Biochemist: The target is a bacterial C3H1-type domain-containing protein: MDYKKYLIEGFCPVDKYHCLMPVEYESEESDGIVVGYHKKRMVCRHALAGSCENADKCKFFEDAPEKLDKDEKWYDQ

The starting antibody Fv, with heavy (HC) and light (LC) chains each numbered sequentially, is: VH: EVTLKESGPALVKPTQTLTLTCTFSGFSLSSISVKVGWIRQPPGKALEWLANIRYDDKKFYNPSLKNRLTISKDTSKNQVVLTMTNMDPVDTATYYCARVVQGVVGVWGQGTMVTVSS VL: DIQMTQSPSSLSASVGDRVTITCLASEDIYNLLAWYQQKPGKAPKLLIYAADNLESGVPSRFSGSGSGTDYTLTISSLQPEDFATYYCQQYFMDTITFGGGTKVEIK

Predicted structure:
Amino acid sequence: MDYKKYLIEGFCPVDKYHCLMPVEYESEESDGIVVGYHKKRMVCRHALAGSCENADKCKFFEDAPEKLDKDEKWYDQ
Amino acid sequence: EVTLKESGPALVKPTQTLTLTCTFSGFSLSSISVKVGWIRQPPGKALEWLANIRYDDKKFYNPSLKNRLTISKDTSKNQVVLTMTNMDPVDTATYYCARVVQGVVGVWGQGTMVTVSS
Amino acid sequence: DIQMTQSPSSLSASVGDRVTITCLASEDIYNLLAWYQQKPGKAPKLLIYAADNLESGVPSRFSGSGSGTDYTLTISSLQPEDFATYYCQQYFMDTITFGGGTKVEIK
Repeated sequence: MDYKKYLIEGFCPVDKYHCLMPVEYESEESDGIVVGYHKKRMVCRHALAGSCENADKCKFFEDAPEKLDKDEKWYDQ
Repeated sequence: EVTLKESGPALVKPTQTLTLTCTFSGFSLSSISVKVGWIRQPPGKALEWLANIRYDDKKFYNPSLKNRLTISKDTSKNQVVLTMTNMDPVDTATYYCARVVQGVVGVWGQGTMVTVSS
Repeated sequence: DIQMTQSPSSLSASVGDRVTITCLASEDIYNLLAWYQQKPGKAPKLLIYAADNLESGVPSRFSGSGSGTDYTLTISSLQPEDFATYYCQQYFMDTITFGGGTKVEIK
């Protein structure tokens, strides 16, 4: 259960910000060894509240890669 | 080893245009997460961000200075150029070039002092 | 866009003291906050990124904390080489802003 955050640059039409938004990724493991990460969820305040009016077409989530390898540069490294 | 070095005039007269060149080595401006930017610091005062540029020529400017700033790059020479118009004595500062990775300024140049005086 | 209010603007402390520096953002920055140390005549040096992640080679007496709009840099036991000015920086917005700085003087 390893989670990391990857920053996606874009515009939020709800908050009207051009920003770097964290997107949460979950580890993929094979035999206890992390082999990569997959896109899990948005962690902005609207997503955490469960009330984002733009949730099903959020550009940050859409633009974030579906998978990242284990060597990807991470904001929490 | 990542390095950045600023070059340009040490003295500029009021109303003139400042042109600063940043020459960098040890990395390429080839990734969406990497920017080269400019930050200045007047003597004894706080840091002020000016502009960033990304590999695909997307440009980001301090809104309070946007009408005076132009940032550009020459990827083949590993250079980034900042132009600032209508210089004034209040623009006297040390100007830093920096490597910015996902918003964090990890590597700074040594800085170049620019004095604006009549 | 996002203003960073840093306090205090200066402080004096003795070697071995615990020092705390505060940075307040005008809006939530999602822990996208960095701390820099600058010694006279030198370029700034990155200490902490993402609010609480220590940069490689930075002594463990430095730590960061906070969330939302309120962030803190702590030096657990001040050393003579820690005489410097410290800056916070938000990087949530594409328009980067720095705090006003905190000058730390050793008594």

All structures and binding effects here are computed, not measured.

In the first trial, does LC Y91W strengthen binding?

Structural biologist: No, predicted binding gets far weaker. LC Tyr91 only grazes target Leu7, Leu20 and Tyr75, yet with tryptophan the antibody cannot be placed reliably. The larger ring may not fit.

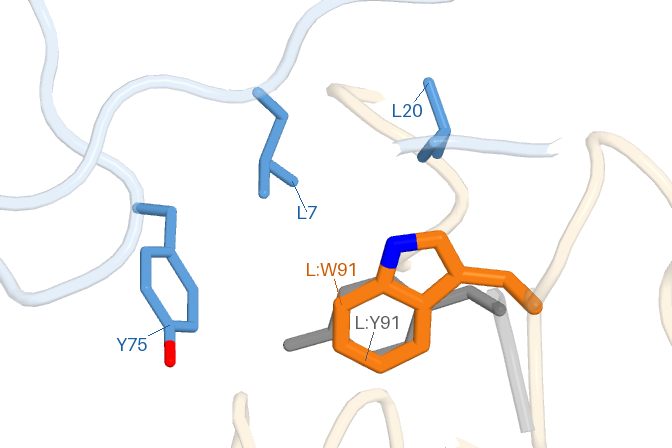
LC Y91W overlaid on the parent pose, with the old side chain gray, the new one orange, and target Leu7, Leu20 and Tyr75 blue. Throughout, dashed lines are the polar contacts of just the one model drawn; some don't hold up in repeat predictions, and the text doesn't count them.

Biochemist: Is LC D94S bad news for binding?

Structural biologist: No, it's very good news: predicted binding is far stronger. In CDR-L3, Asp94 puts a negative charge beside target Glu9. Serine keeps the backbone pairing with target His18 and adds hydrogen bonds to Glu9 and the His18 backbone, so a likely repulsion becomes an attraction. Elsewhere, some LC packing is lost, while HC Ile32 gains target Ile8 and Asp63, and HC Ser33 bonds to target Tyr6. This becomes the parent sequence.

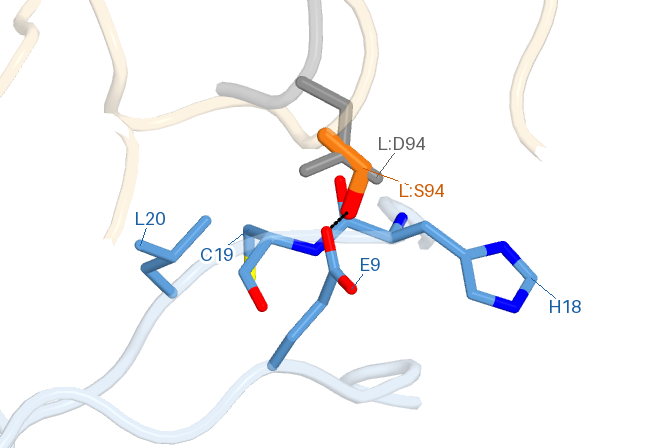
LC D94S with target Glu9, His18, Cys19 and Leu20.

Biochemist: Tell me if HC Q102M compromises binding.

Structural biologist: Yes, predicted binding is severely compromised. Gln102 in CDR-H3 lies against target Tyr6, Leu7 and Trp74 and hydrogen-bonds to the Leu7 backbone. Methionine touches target Leu7 and Tyr75 but has no amide to make that bond, which probably contributes.

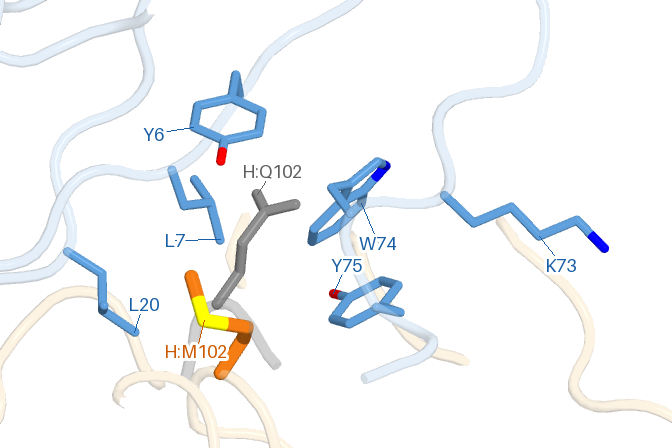
HC Q102M with target Tyr6, Leu7, Trp74 and Tyr75.

Biochemist: Does HC Q102W strengthen binding?

Structural biologist: No, modelled binding gets weaker. Tryptophan covers target Tyr6, Leu7 and Tyr75, but the bond to the Leu7 backbone goes, as do the contacts recently gained by HC Ile32 and Ser33. New contacts from LC Glu27 and Tyr30 apparently cannot compensate.

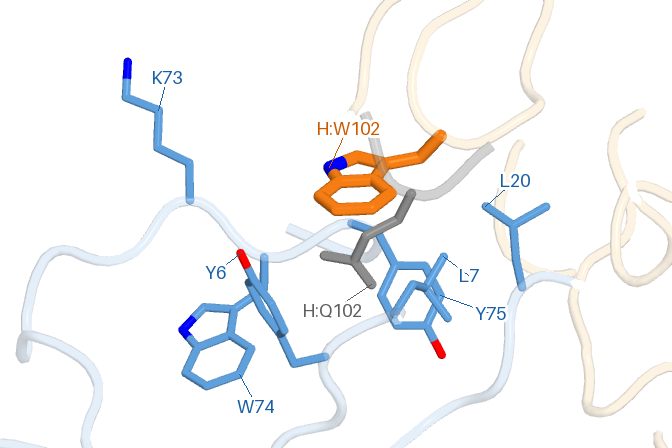
HC Q102W with target Tyr6, Leu7, Trp74 and Tyr75.

Biochemist: I'd like to know whether HC Q102F is bad news.

Structural biologist: Yes, it's bad news for predicted binding. Phenylalanine keeps all of glutamine's packing partners and adds target Tyr75, but loses the hydrogen bond to target Leu7. That suggests the polar link matters more than extra nonpolar surface.

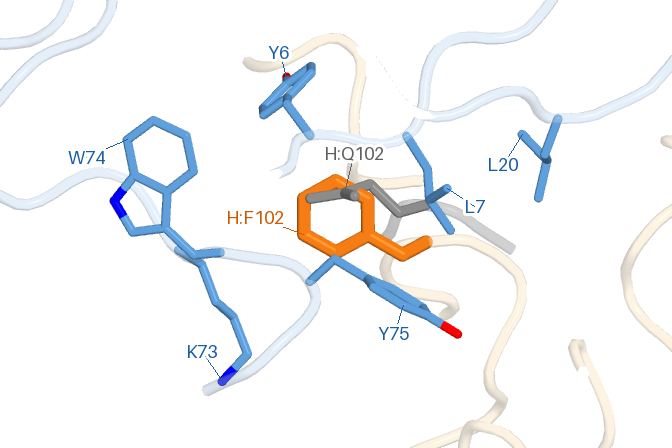
HC Q102F with target Tyr6, Leu7, Trp74 and Tyr75.

Biochemist: Tell me if LC S94K compromises binding.

Structural biologist: Yes, binding is predicted to suffer. Lysine might seem a natural partner for target Glu9, but it forms no salt bridge and gives up serine's hydrogen bond there, holding only target His18. It may be too long to use a partner so close.

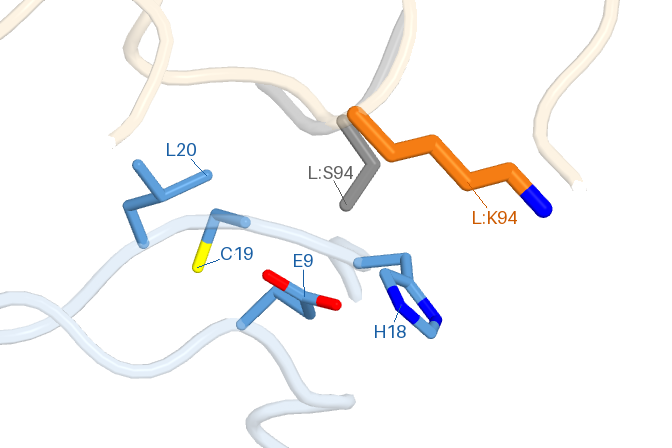
LC S94K with target Glu9, His18, Cys19 and Leu20.

Biochemist: Does LC E55T strengthen binding?

Structural biologist: No, computed binding gets weaker. Glu55 in CDR-L2 lightly brushes target Lys73 and Tyr75, whereas threonine makes no lasting contact. Losing a negative charge near that lysine plausibly outweighs a new bond from HC Arg99 to the backbone of target Gln77.

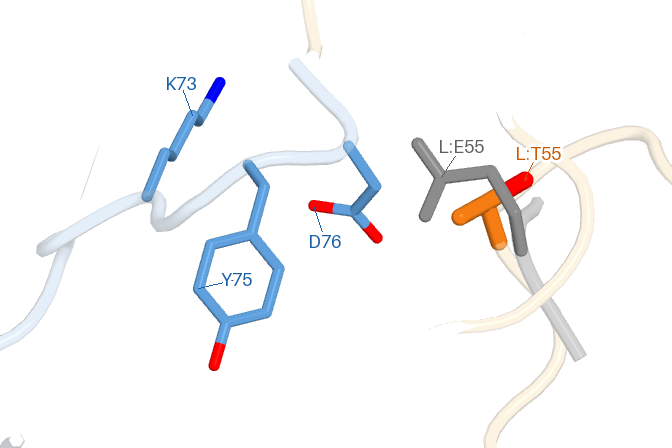
LC E55T with target Lys73, Tyr75 and Asp76.

Biochemist: Is LC Y91K bad news for binding?

Structural biologist: Yes, very bad news, according to the prediction. In this parent sequence, Tyr91 of CDR-L3 rests on target Leu7. Lysine hardly engages it, and probably brings an unpaired charge into largely nonpolar surroundings.

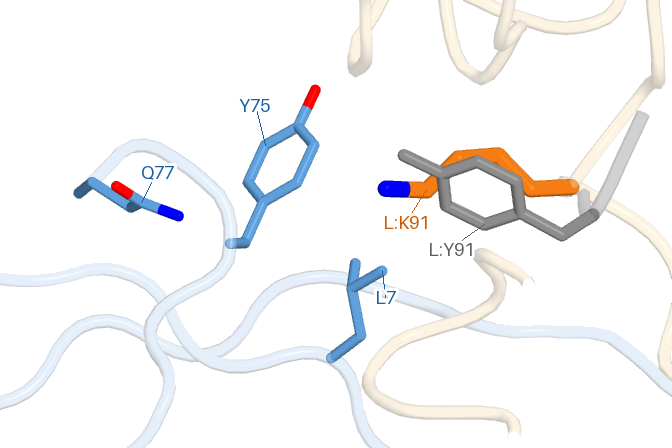
LC Y91K with target Leu7, Tyr75 and Gln77.

Biochemist: Tell me if LC L32V compromises binding.

Structural biologist: Yes, modelled binding is compromised. Both side chains reach target Leu7 from CDR-L1, so the local contacts don't explain it. The shorter valine may shift the fit, since LC Phe92 gains target Leu20 and Met21 while HC Ile32 loses target Ile8 and Asp63.

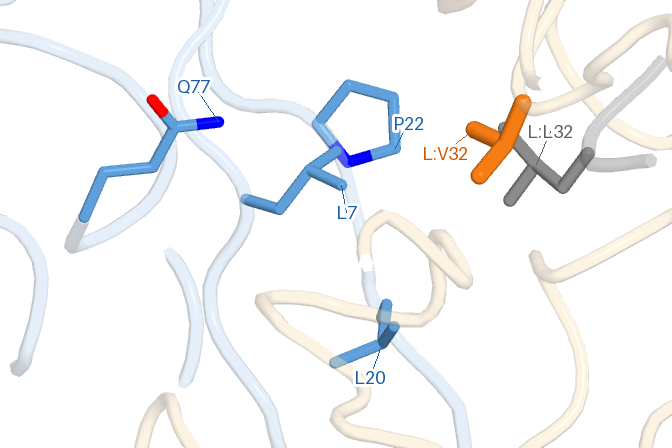
LC L32V with target Leu7, Leu20, Pro22 and Gln77.

Biochemist: Does HC Q102S strengthen binding?

Structural biologist: No, binding is expected to weaken. Serine still touches target Leu7, but loses the bond to its backbone and the packing against target Tyr6 and Trp74. Polarity seems insufficient without glutamine's reach.

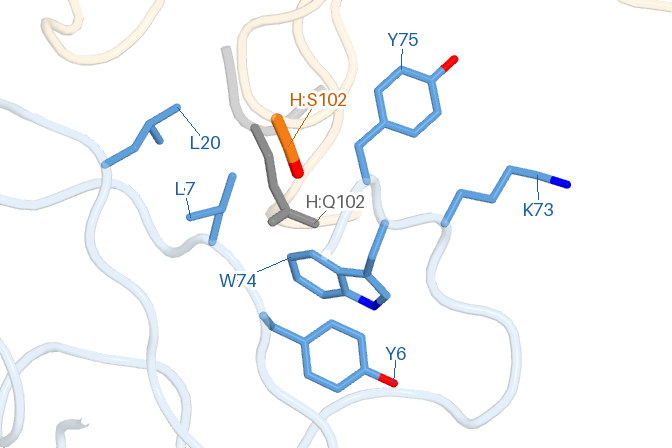
HC Q102S with target Tyr6, Leu7, Trp74 and Tyr75.

Biochemist: Would HC V104M be bad news?

Structural biologist: Neither good nor bad: predicted binding stays about the same. This CDR-H3 position trades target Tyr75 for Lys73. HC Val101 and LC Tyr49 also let go of Tyr75, but LC Tyr30, Leu32 and Ala50 pick it up, perhaps balancing the loss. The parent sequence keeps valine.

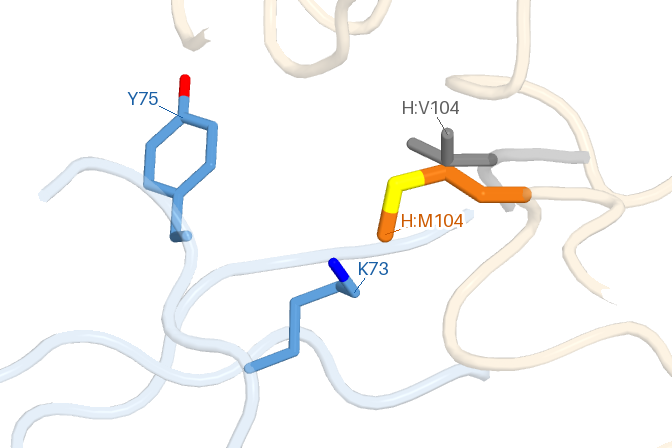
HC V104M with target Lys73 and Tyr75.

Biochemist: Tell me if LC S94Y compromises binding.

Structural biologist: Yes, computed binding is compromised. Tyrosine still leans on target His18, but the hydrogen bonds to target Glu9 and His18 disappear, including the backbone pairing. A bulky ring probably holds the two backbones apart.

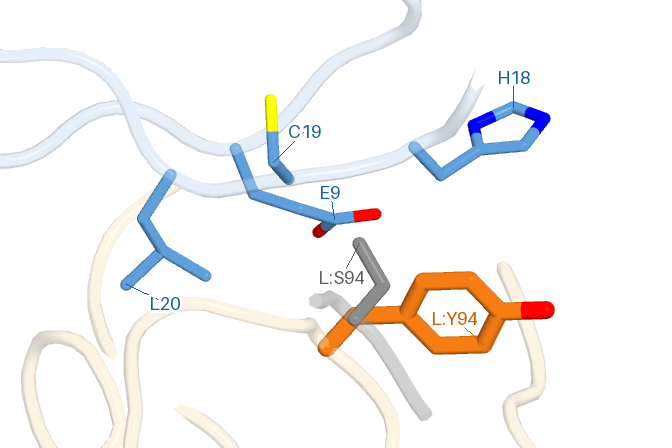
LC S94Y with target Glu9, His18, Cys19 and Leu20.

Biochemist: Does HC S31R strengthen binding?

Structural biologist: Yes, it strengthens predicted binding. Ser31 in CDR-H1 has no stable contact with the target. Arginine forms a salt bridge with target Glu72 and a hydrogen bond to target Tyr6, its long, positive side chain apparently spanning a gap that serine cannot. HC Lys35 also settles against target Glu9. This mutation joins LC D94S in the parent sequence.

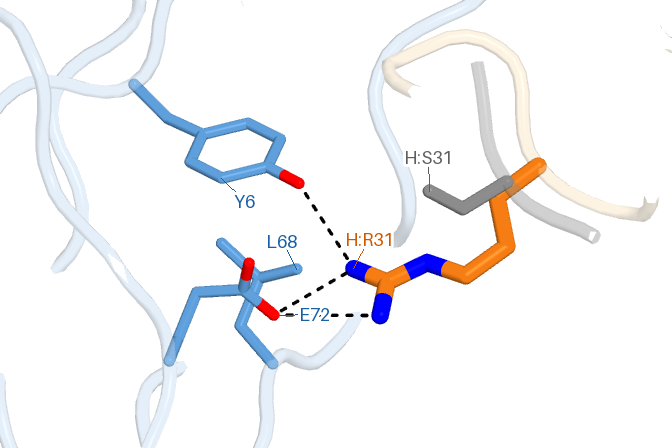
HC S31R with target Tyr6, Leu68 and Glu72.

Biochemist: On that parent sequence, is HC V104M bad news?

Structural biologist: Yes, this time predicted binding falls. Methionine again swaps target Tyr75 for Lys73. Now HC Val101 and Gln102 both lose Tyr75, and only LC Leu32 picks it up, while releasing target Asp76. Poorer compensation may be why a previously neutral mutation now has a cost.

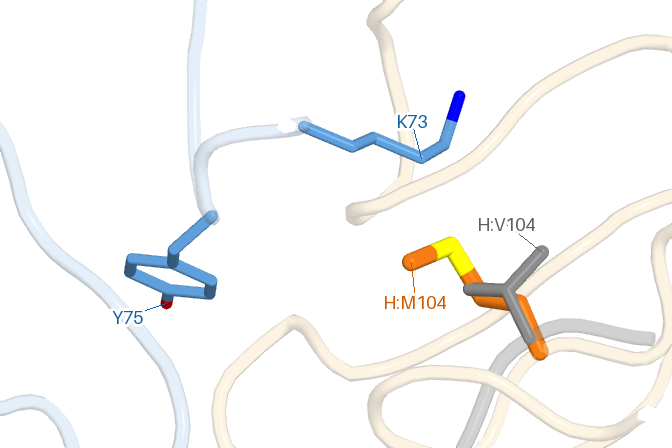
HC V104M in the HC Arg31 background, with target Lys73 and Tyr75.

Biochemist: Tell me if LC Y91D compromises binding.

Structural biologist: Yes, modelled binding is far weaker. LC Tyr91 now both rests on target Leu7 and hydrogen-bonds to the backbone of target Tyr75. Aspartate yields no dependable model of the complex; being short and charged, it presumably fills neither role.

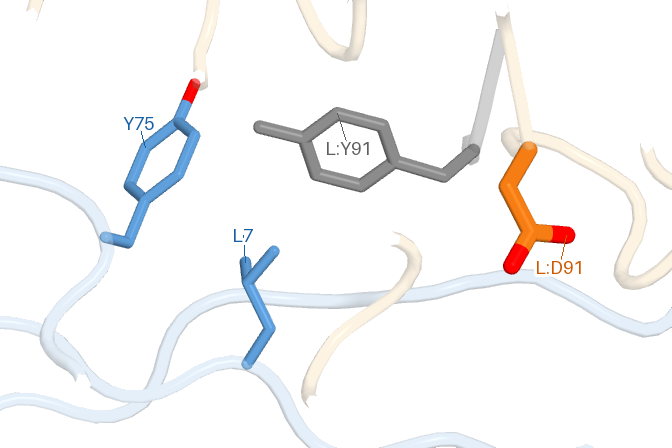
LC Y91D with target Leu7 and Tyr75.

Biochemist: Does HC G103D strengthen binding?

Structural biologist: No, predicted binding drops sharply. Gly103 in CDR-H3 only skims target Leu20, and the variant's placement is too uncertain to read contacts from. Aspartate could crowd the site, strain the loop or repel nearby target Glu9.

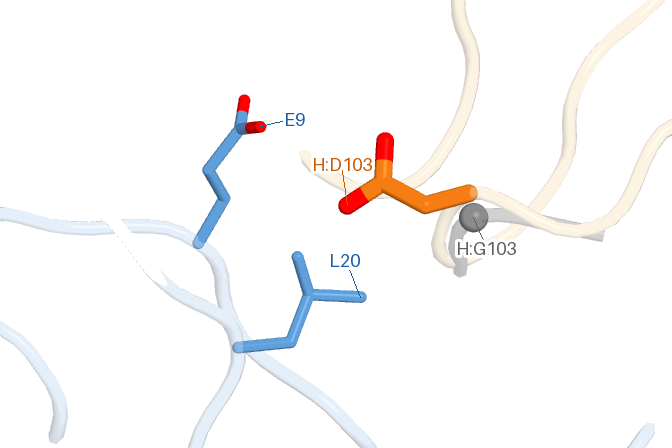
HC G103D overlaid on the parent pose, with target Glu9 and Leu20.

Biochemist: I'd like to know whether LC S94R is bad news.

Structural biologist: Yes, very bad news for computed binding. Like lysine, arginine keeps the backbone pairing with target His18 but loses target Glu9. HC Arg31 also loses its bond to target Tyr6, and HC Lys35 and Phe60 lose packing against Glu9 and His18, respectively. Its bulk seems to disturb the neighbors despite its complementary charge.

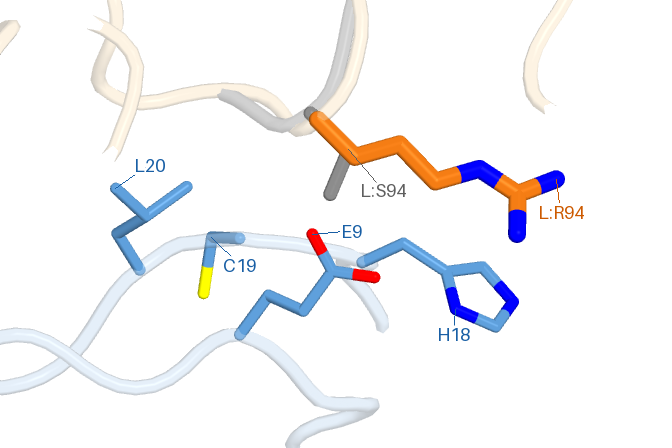
LC S94R with target Glu9, His18, Cys19 and Leu20.

Biochemist: Tell me if LC M93F compromises binding.

Structural biologist: No, predicted binding is intact and about the same. Either side chain lies against target Tyr17 from CDR-L3, with little change elsewhere, so both hydrophobic groups appear to serve. The parent sequence keeps methionine.

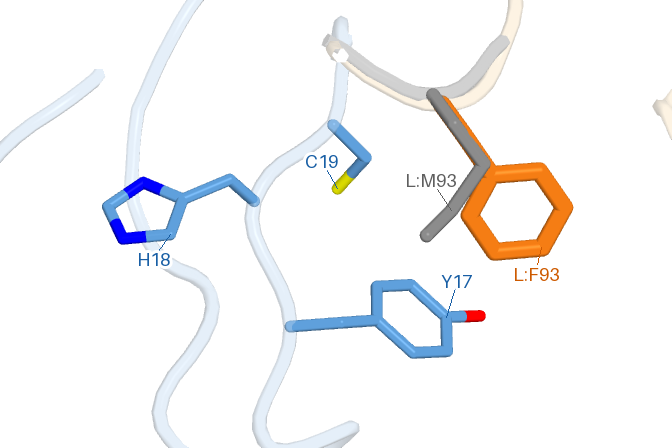
LC M93F with target Tyr17, His18 and Cys19.

Biochemist: Which design comes out best overall?

Structural biologist: The one carrying LC D94S and HC S31R, which has a confidently modelled interface and is predicted to bind far better than the start: VH: EVTLKESGPALVKPTQTLTLTCTFSGFSLSRISVKVGWIRQPPGKALEWLANIRYDDKKFYNPSLKNRLTISKDTSKNQVVLTMTNMDPVDTATYYCARVVQGVVGVWGQGTMVTVSS VL: DIQMTQSPSSLSASVGDRVTITCLASEDIYNLLAWYQQKPGKAPKLLIYAADNLESGVPSRFSGSGSGTDYTLTISSLQPEDFATYYCQQYFMSTITFGGGTKVEIK

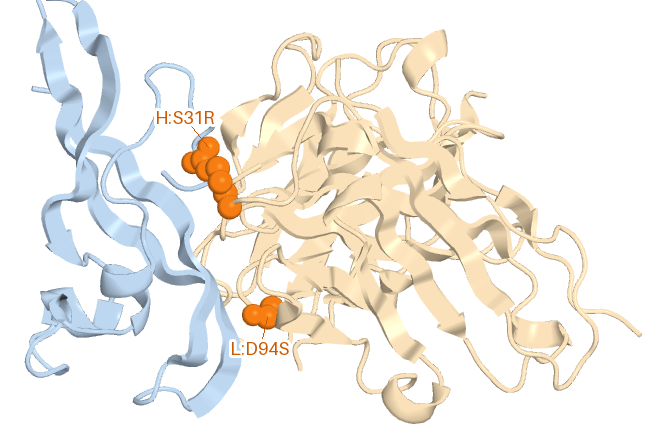
The final complex, with the target pale blue, the binder pale orange, and LC Ser94 and HC Arg31 as orange spheres.

Biochemist: What does this target want from a binder?

Structural biologist: The predictions favor polar side chains of the appropriate length along the target's strands. Target Glu9 takes salt bridges from HC Lys35 and Arg54 and a hydrogen bond from a small, neutral serine at LC 94. The backbones of LC Ser94 and Phe92 pair with those of target His18 and Leu20, while glutamine at HC 102 reaches the backbone of target Leu7.

They also favor opposite charges facing the target's loop residues, with HC Arg31 meeting Glu72 and LC Glu55 meeting Lys73. Around target Leu7 and Tyr75, the preferred packing comes from LC Tyr91, LC Leu32 and HC Val104, whereas LC 93 accepts either methionine or phenylalanine against target Tyr17.

They argue against acidic or bulky residues at LC 94, trading the HC Gln102 amide for hydrophobic surface or a short serine, and placing charge or a larger ring at LC 91. They also disfavor aspartate in place of HC Gly103, a reminder that a residue with little contact is not necessarily free to change.